The starting design is a 116-residue nanobody, modelled against a largely helical face of its target, the Activator of Hsp90 ATPase homologue 1/2-like C-terminal domain-containing protein from the Terrabacteria group.

Target sequence: MKLDVAFEELLPRPIEAVWAELTDKSAISACLMATDDFKPTIGCRFRMKPLSPLSTEGWVDAEVLELEPPRRMVWSWSVDDRNPPSKVTFMLARNGEGTRLRLRHVGEFDPEVAGMFRDGWPGRIAALVEVITRAEGNA

Starting nanobody: QVQLQESGGGLVQAGGSLRLSCVASGRTSGLSAMVWFRQAPGKERKFVAAIGTKVTRYAESVKGRFTISRDNAKNTVHLQMNSLKPEDTAVYYCHSVDVREGEDYWGKGTQVTVSS

Predicted starting complex, target first:
Amino acid sequence: MKLDVAFEELLPRPIEAVWAELTDKSAISACLMATDDFKPTIGCRFRMKPLSPLSTEGWVDAEVLELEPPRRMVWSWSVDDRNPPSKVTFMLARNGEGTRLRLRHVGEFDPEVAGMFRDGWPGRIAALVEVITRAEGNA
Amino acid sequence: QVQLQESGGGLVQAGGSLRLSCVASGRTSGLSAMVWFRQAPGKERKFVAAIGTKVTRYAESVKGRFTISRDNAKNTVHLQMNSLKPEDTAVYYCHSVDVREGEDYWGKGTQVTVSS
């Protein structure tokens, strides 16, 4: 089954500030449940817990494929040997004084796996946005 | 060490309304967005709505009918469900992630049944 989910958020922070939060491993860990291994460098490999809160124990293996500060980061995303690697793309663009954040996850999965990602992303995106915008208010 | 508890479920006829609540207790200061999921019999849990400090999101199937809201003074999130359909029948769960610890928390669920 083809997965193609996309999210767009308008954030009231400059692109450089949003990029800094997006590439902070504590924000990634909190929002996407990534391990502490994440670094914003091409070729960095790291693991995440699955987005579905009901999935069995396991890991998503990820690698930073592309990095163009302050506007683009692409990860590979592997859930198991039966599903081919997919891509998660983060894109930032200036939007007046703020930033437009887009996230897109594209890949092919078994239907149940695709469903878990489709249902898992909305909550994780909301959490990520909250962390990004909260940092301005809590710093 | 967060506990989430849903309430407000019940039986309602199609076209009716229900208001669900999720109360968070314990060390809630690290919680990020609060999320409602639902699980119909024999199906996987599906996203319904999410609320953070500055963002709300809805599943396409509930947009215009459901409204999520937050009462920070009471650590409570509400889901106002209007124009209910039999397809909305499910156990509704609230969920959150502690953004500093990376821990998931789930409520025990509340049953919503919509009869035609």
């Amino acid at each position: 089954m083809k997965l193609d989910v996309a999210f767009e958020e308008l954030l009231p922070r400059p692109i450089e500030a949003v990029w800094a939060e997006l590439t902070d491993k504590s924000a990634i860990s909190a929002c996407l449940m990534a391990t502490d291994d994440f670094k914003p460098t091409i070729g960095c490999r790291f693991r995440m817990k699955p987005l579905s809160p009901l999935s069995t124990e396991g890991w998503v293996d990820a690698e930073v494929l592309e990095l163009e500060p302050p506007r683009r980061m692409v990860w590979s995303w592997s859930v198991d040997d039966r599903n081919p690697p997919s891509k998660v793309t983060f894109m930032l663009a200036r939007n007046g004084e703020g930033t437009r954040l887009r996230l897109r996850h594209v890949g092919e999965f078994d239907p149940e796996v695709a469903g878990m990602f489709r249902d898992g992303w909305p909550g994780r995106i909301a959490a990520l946005v909250e962390v990004i915008t909260r940092a301005e208010g809590n710093a | 060490q967060v506990q989430l508890q849903e309430s407000g479920g019940g039986l309602v006829q199609a076209g009716g309304s229900l208001r669900l609540s999720c109360v968070a207790s314990g060390r809630t200061s690290g919680l990020s967005a609060m999320v409602w999921f639902r699980q119909a019999p024999g199906k996987e849990r599906k996203f319904v709505a999410a609320i953070g400090t500055k963002v709300t999101r809805y599943a396409e199937s509930v947009k215009g009918r459901f409204t999520i809201s937050r009462d920070n003074a009471k650590n409570t999130v509400h889901l106002q469900m209007n124009s209910l359909k039999p397809e909305d029948t499910a156990v509704y769960y609230c969920h959150s992630v502690d953004v500093r610890e990376g821990e998931d928390y789930w409520g025990k669920g509340t049953q919503v049944t919509v009869s035609s």

The binder's CDR1 and CDR2 lie along the target helix spanning P122 to R134, and CDR2 also reaches strand residues F7 and E9. CDR3 meets target A30, R124 and V131, while the framework rests on target D119, P122 and P53. Numbering is sequential along each chain, with no antibody scheme.

All structures and binding outcomes here are computed predictions, not measurements. Each mutant is built on the incumbent, the best design so far.

## Mutant 1: V97→E

If the starting design acquires V97→E, which way does predicted binding move?

Result: Sharply downward. This CDR3 valine only grazes target A30 and R124, and glutamate leaves no reliable pose. Despite the nearby arginine, partly burying a charge may cost too much.

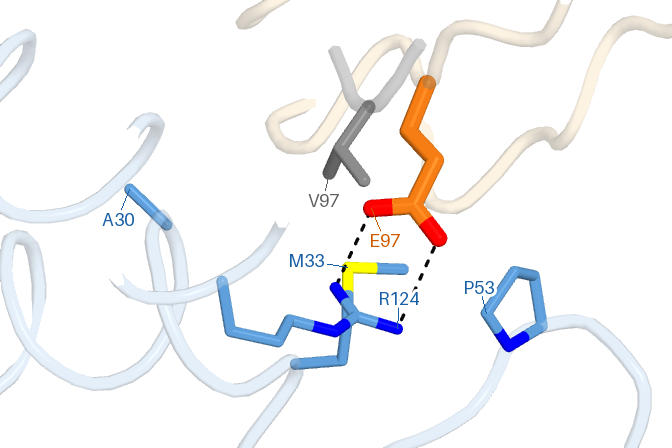
V97→E near target A30 and R124, with the old side chain gray, the new one orange and target residues blue. Dashes in these pictures mark polar contacts in a single prediction; some don't hold up in repeat predictions, and the text doesn't count them.

## Mutant 2: S32→T + V35→P

Does S32→T + V35→P favour binding in the model?

Result: It strongly disfavours it. In CDR1, S32 rests on target A127 and V35 brushes target G123; the mutant cannot be placed confidently. Proline may disturb the backbone, but neither replacement is tested alone.

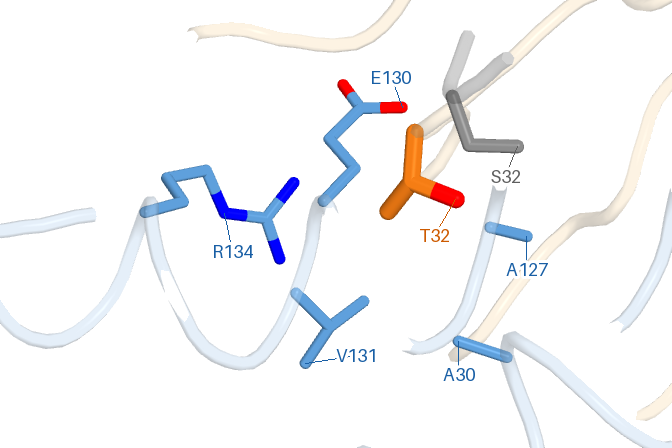
S32→T beside target A127 and E130.

## Mutant 3: T53→G

Is predicted binding preserved with T53→G?

Result: Preserved and improved, making this the incumbent. The CDR2 residue loses its side-chain hydrogen bond to target E130 but keeps the backbone one. Binder A33 gains contact with target A127, and binder V55 with target E9, suggesting that removing the side chain lets the loops settle closer.

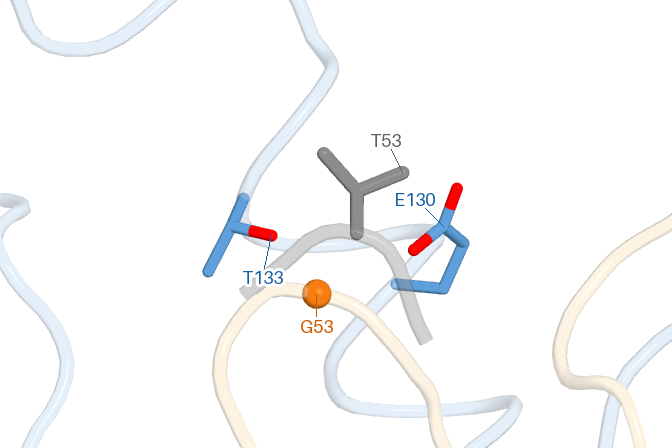
T53→G beside target E130 and T133.

## Mutant 4: G102→R

Would you expect G102→R to make a stronger or weaker binder?

Result: Stronger, by prediction, and it is carried forward. Glycine at this CDR3 position hardly reaches target S29 and M33. Arginine lies against S29, hydrogen-bonds to the backbone of target A34 and forms a salt bridge with target D36, plausibly anchoring the loop.

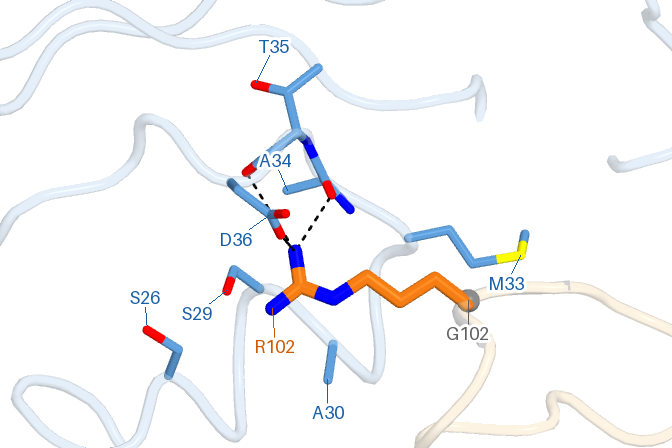
G102→R near target S29, A34 and D36.

## Mutant 5: G53→H + R102→K

Which direction does computed affinity take with G53→H + R102→K?

Result: Steeply downward. Histidine keeps the backbone bond to target E130. Lysine retains target S29 and the D36 salt bridge but loses the A34 hydrogen bond. Bulk at binder 53, lysine's more limited hydrogen bonding, or both could be responsible.

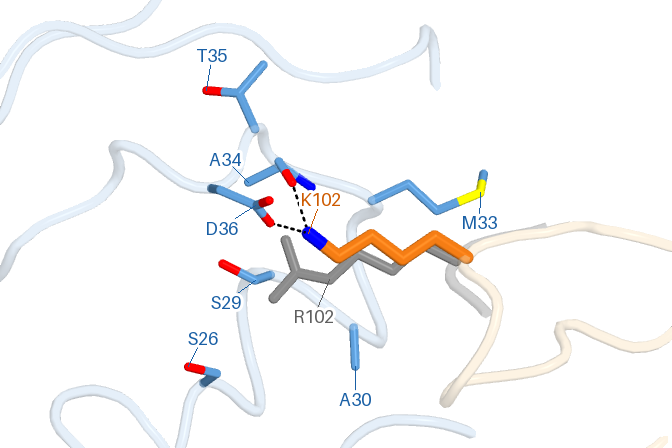
R102→K near target S29, A34 and D36.

## Mutant 6: A50→L

Is A50→L a predicted upgrade over the incumbent?

Result: No, a large downgrade. This CDR2 alanine lightly touches target P122, G123 and A126, and leucine yields no dependable complex. There is probably too little room against the helix.

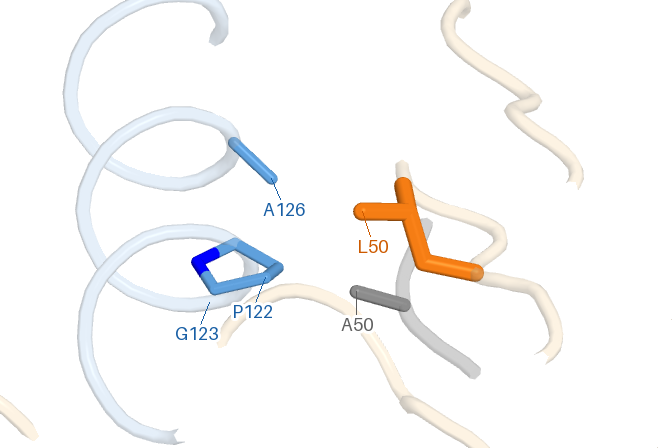
A50→L facing target P122, G123 and A126.

## Mutant 7: R102→M

Suppose the incumbent acquires R102→M: where does modelled binding go?

Result: Far downward. Methionine touches target M33 but gives up arginine's contacts with S29, A34 and D36. Length alone appears insufficient at this polar site.

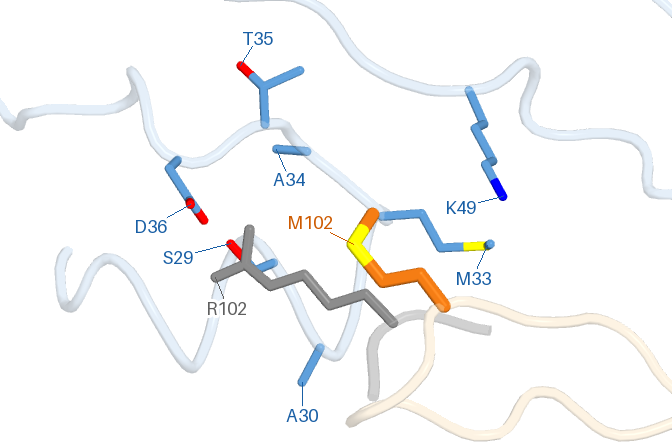
R102→M near target M33, A34 and D36.

## Mutant 8: R57→I

Does R57→I favour or disfavour predicted binding?

Result: Neither, it seems, so R57 stays. This CDR2 position keeps its contacts with target F7 and P122, loses the E9 salt bridge and gains I125. Added hydrophobic contact may offset the lost charge pair.

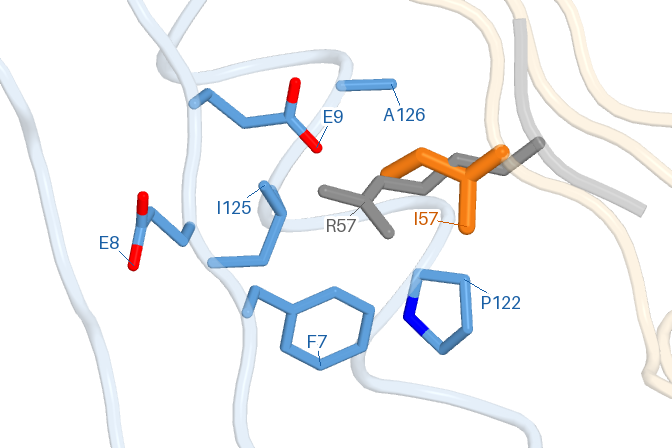
R57→I among target F7, E9, P122 and I125.

## Mutant 9: S29→E + R57→Y

Does computed binding hold up with S29→E + R57→Y?

Result: It improves, and both replacements join the incumbent. Tyrosine keeps target F7 and P122, adds I125 and A126, and exchanges the E9 salt bridge for a hydrogen bond. Binder position 29, in CDR1, only skims target R134 before and after. Tyrosine is the likelier contributor, though the two changes are not separated here.

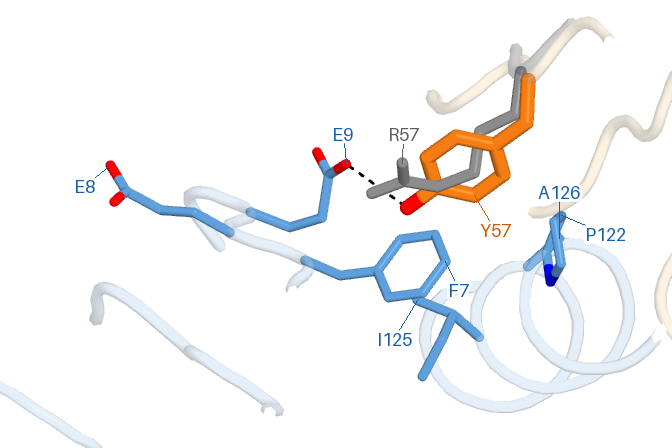
R57→Y among target F7, E9, P122, I125 and A126.

## Mutant 10: S32→G

Would you call the S32→G mutant a stronger or weaker predicted binder?

Result: Neither; it is comparable, and serine stays. Packing against target A127 gives way to glancing contact with A126, A127 and E130, so the serine side chain seems dispensable.

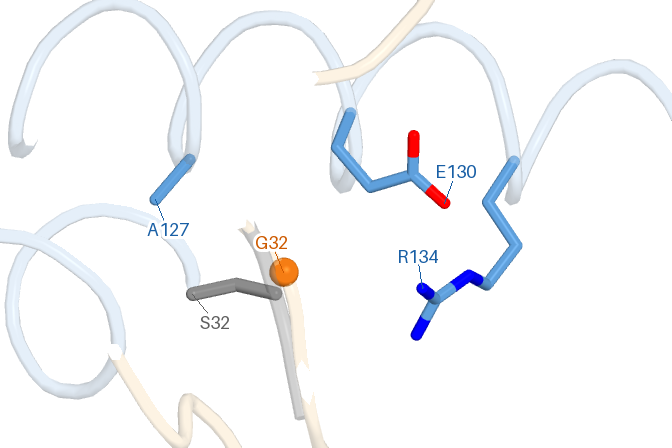
S32→G beside target A127 and E130.

## Mutant 11: Y57→N

Which way does modelled affinity move with Y57→N?

Result: Downward. Asparagine touches target P122 and hydrogen-bonds to its backbone, but loses F7, E9, I125 and A126. One new bond apparently cannot replace the ring's broad coverage.

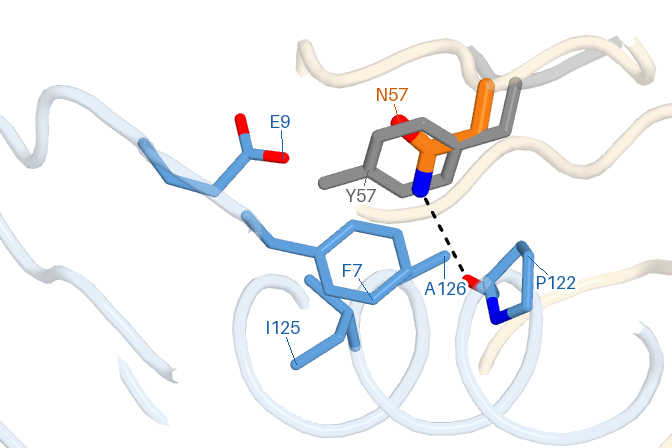
Y57→N near target F7, P122 and I125.

## Mutant 12: V97→L

Is V97→L an upgrade for predicted binding?

Result: No, a sideways move, and valine stays. Leucine trades contact with target M33 for C31 and R124. The site seems to accept either hydrophobic side chain, in contrast to the earlier glutamate.

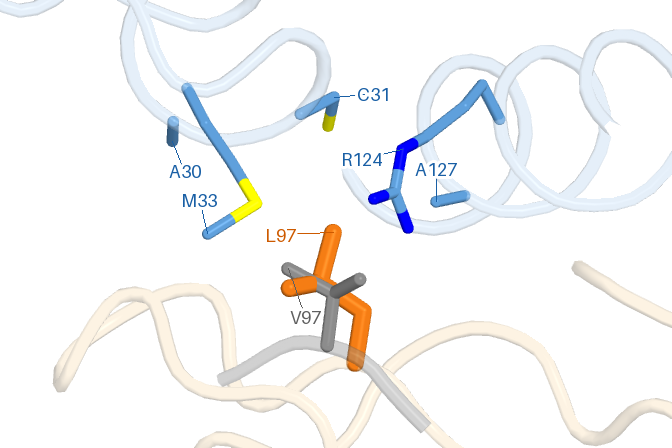
V97→L among target C31, M33 and R124.

## Mutant 13: G53→M

If the incumbent takes on G53→M, where is binding expected to move?

Result: Downward, most likely. Methionine keeps the backbone bond to target E130 and adds packing against E130, T133 and R134. Elsewhere, binder V55 loses target V129, binder H95 loses target P53, and binder R102 loses its bond to target A34. The bulk may nudge the whole nanobody out of position.

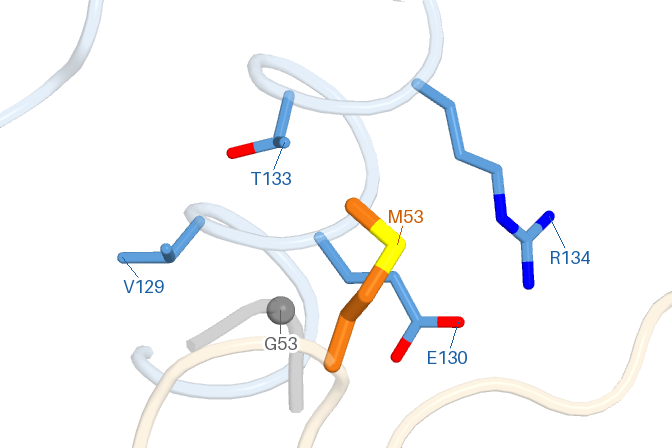
G53→M beside target E130, T133 and R134.

## Mutant 14: Y57→D

Does Y57→D favour binding in the prediction?

Result: It heavily disfavours it. The binder adopts a different pose, with aspartate against target L51 and all of tyrosine's contacts gone. A short acid probably suits neither the hydrophobic patch nor the negative charge of target E9.

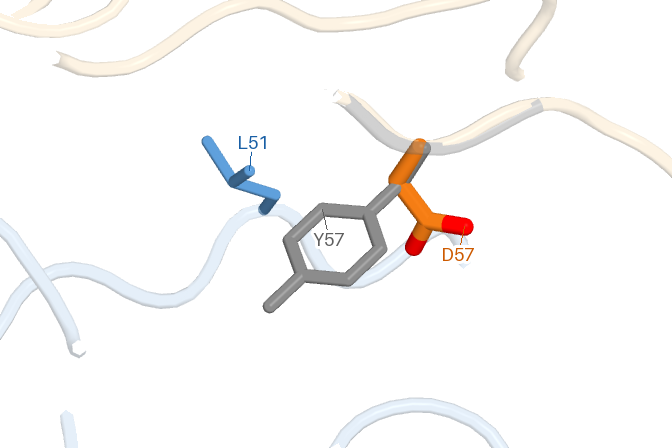
Y57→D with target L51, the old binder laid onto the mutant's pose.

## Mutant 15: G53→F + D104→Q

Is modelled binding preserved with G53→F + D104→Q?

Result: No, it is reduced. Phenylalanine lies against target E130 and T133 without glycine's backbone bond, although binder A33 gains one to E130. In CDR3, position 104 goes from grazing target M33 to resting on L51. The links from binder H95 to target P53 and binder R102 to target A34 vanish, as with G53→M. That suggests bulk again, but glutamine may contribute.

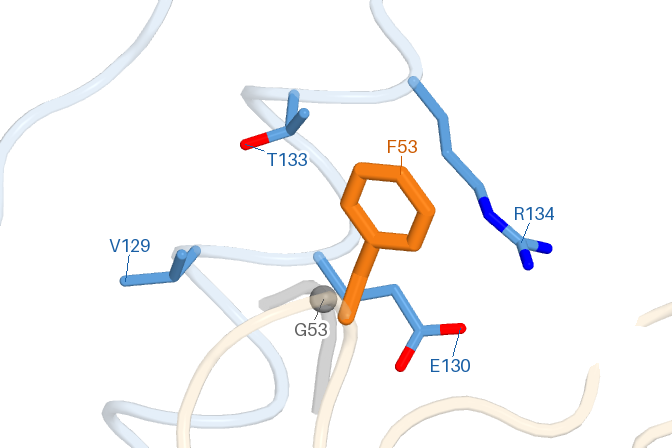
G53→F beside target E130 and T133.

## Mutant 16: A33→M

Would A33→M give a stronger or weaker binder?

Result: Much weaker, by prediction. This CDR1 alanine sits against target A126 and A127, and methionine produces no trustworthy pose. A methyl group may be about all that fits.

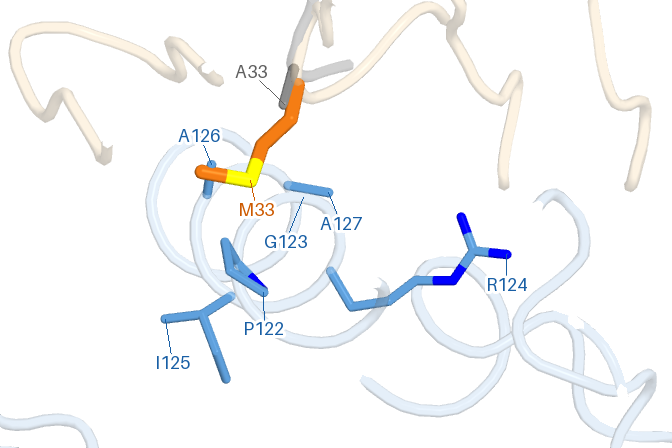
A33→M near target A126 and A127, the mutant laid onto the incumbent's pose.

## Mutant 17: S32→A

Where does computed affinity go with S32→A?

Result: It stays about level, and serine is retained. Alanine keeps contact with target A127 and adds E130, again suggesting that the hydroxyl matters little.

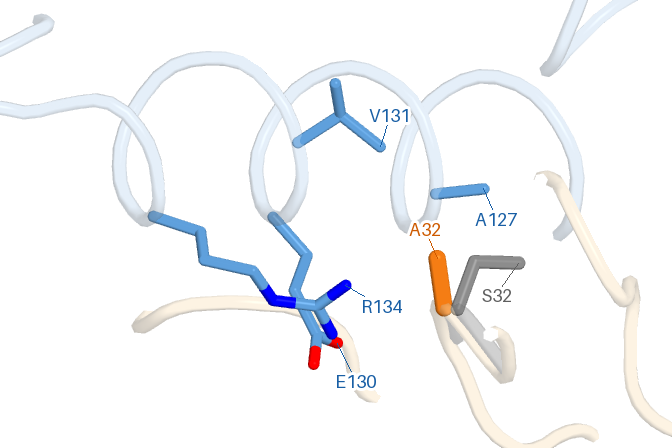
S32→A beside target A127 and E130.

## What the predictions favour

The best design is mutant 9, carrying S29→E + T53→G + R57→Y + G102→R. It is predicted to bind far better than the start, with a confidently modelled interface.

Final nanobody: QVQLQESGGGLVQAGGSLRLSCVASGRTEGLSAMVWFRQAPGKERKFVAAIGGKVTYYAESVKGRFTISRDNAKNTVHLQMNSLKPEDTAVYYCHSVDVREREDYWGKGTQVTVSS

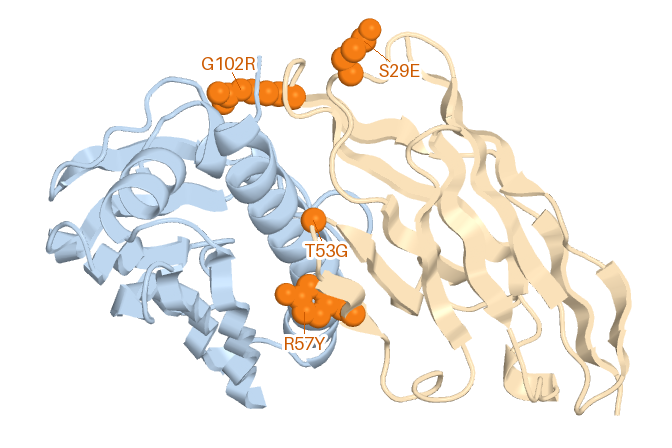
The final complex, with the target pale blue, the binder pale orange and side chains that differ from the start as orange spheres.

The predictions favour two anchors on the binder. At 57, tyrosine covers the hydrophobic patch of target F7, P122, I125 and A126 while hydrogen-bonding to E9. At 102, arginine combines a salt bridge to target D36 with hydrogen bonds to S29 and the A34 backbone.

Along the target helix, they favour small binder residues: alanine at 33 and 50, and glycine at 53, whose backbone bonds to target E130. Position 32 accepts serine, alanine or glycine, and 97 accepts valine or leucine. Binder F37, F47, V55, V99 and W106 supply further hydrophobic contact, though none is varied here.

The predictions argue against bulk at binder 33, 50 or 53, even where it adds local contacts. They also disfavour aspartate or asparagine at 57, glutamate at 97, and giving up arginine's polar contacts at 102.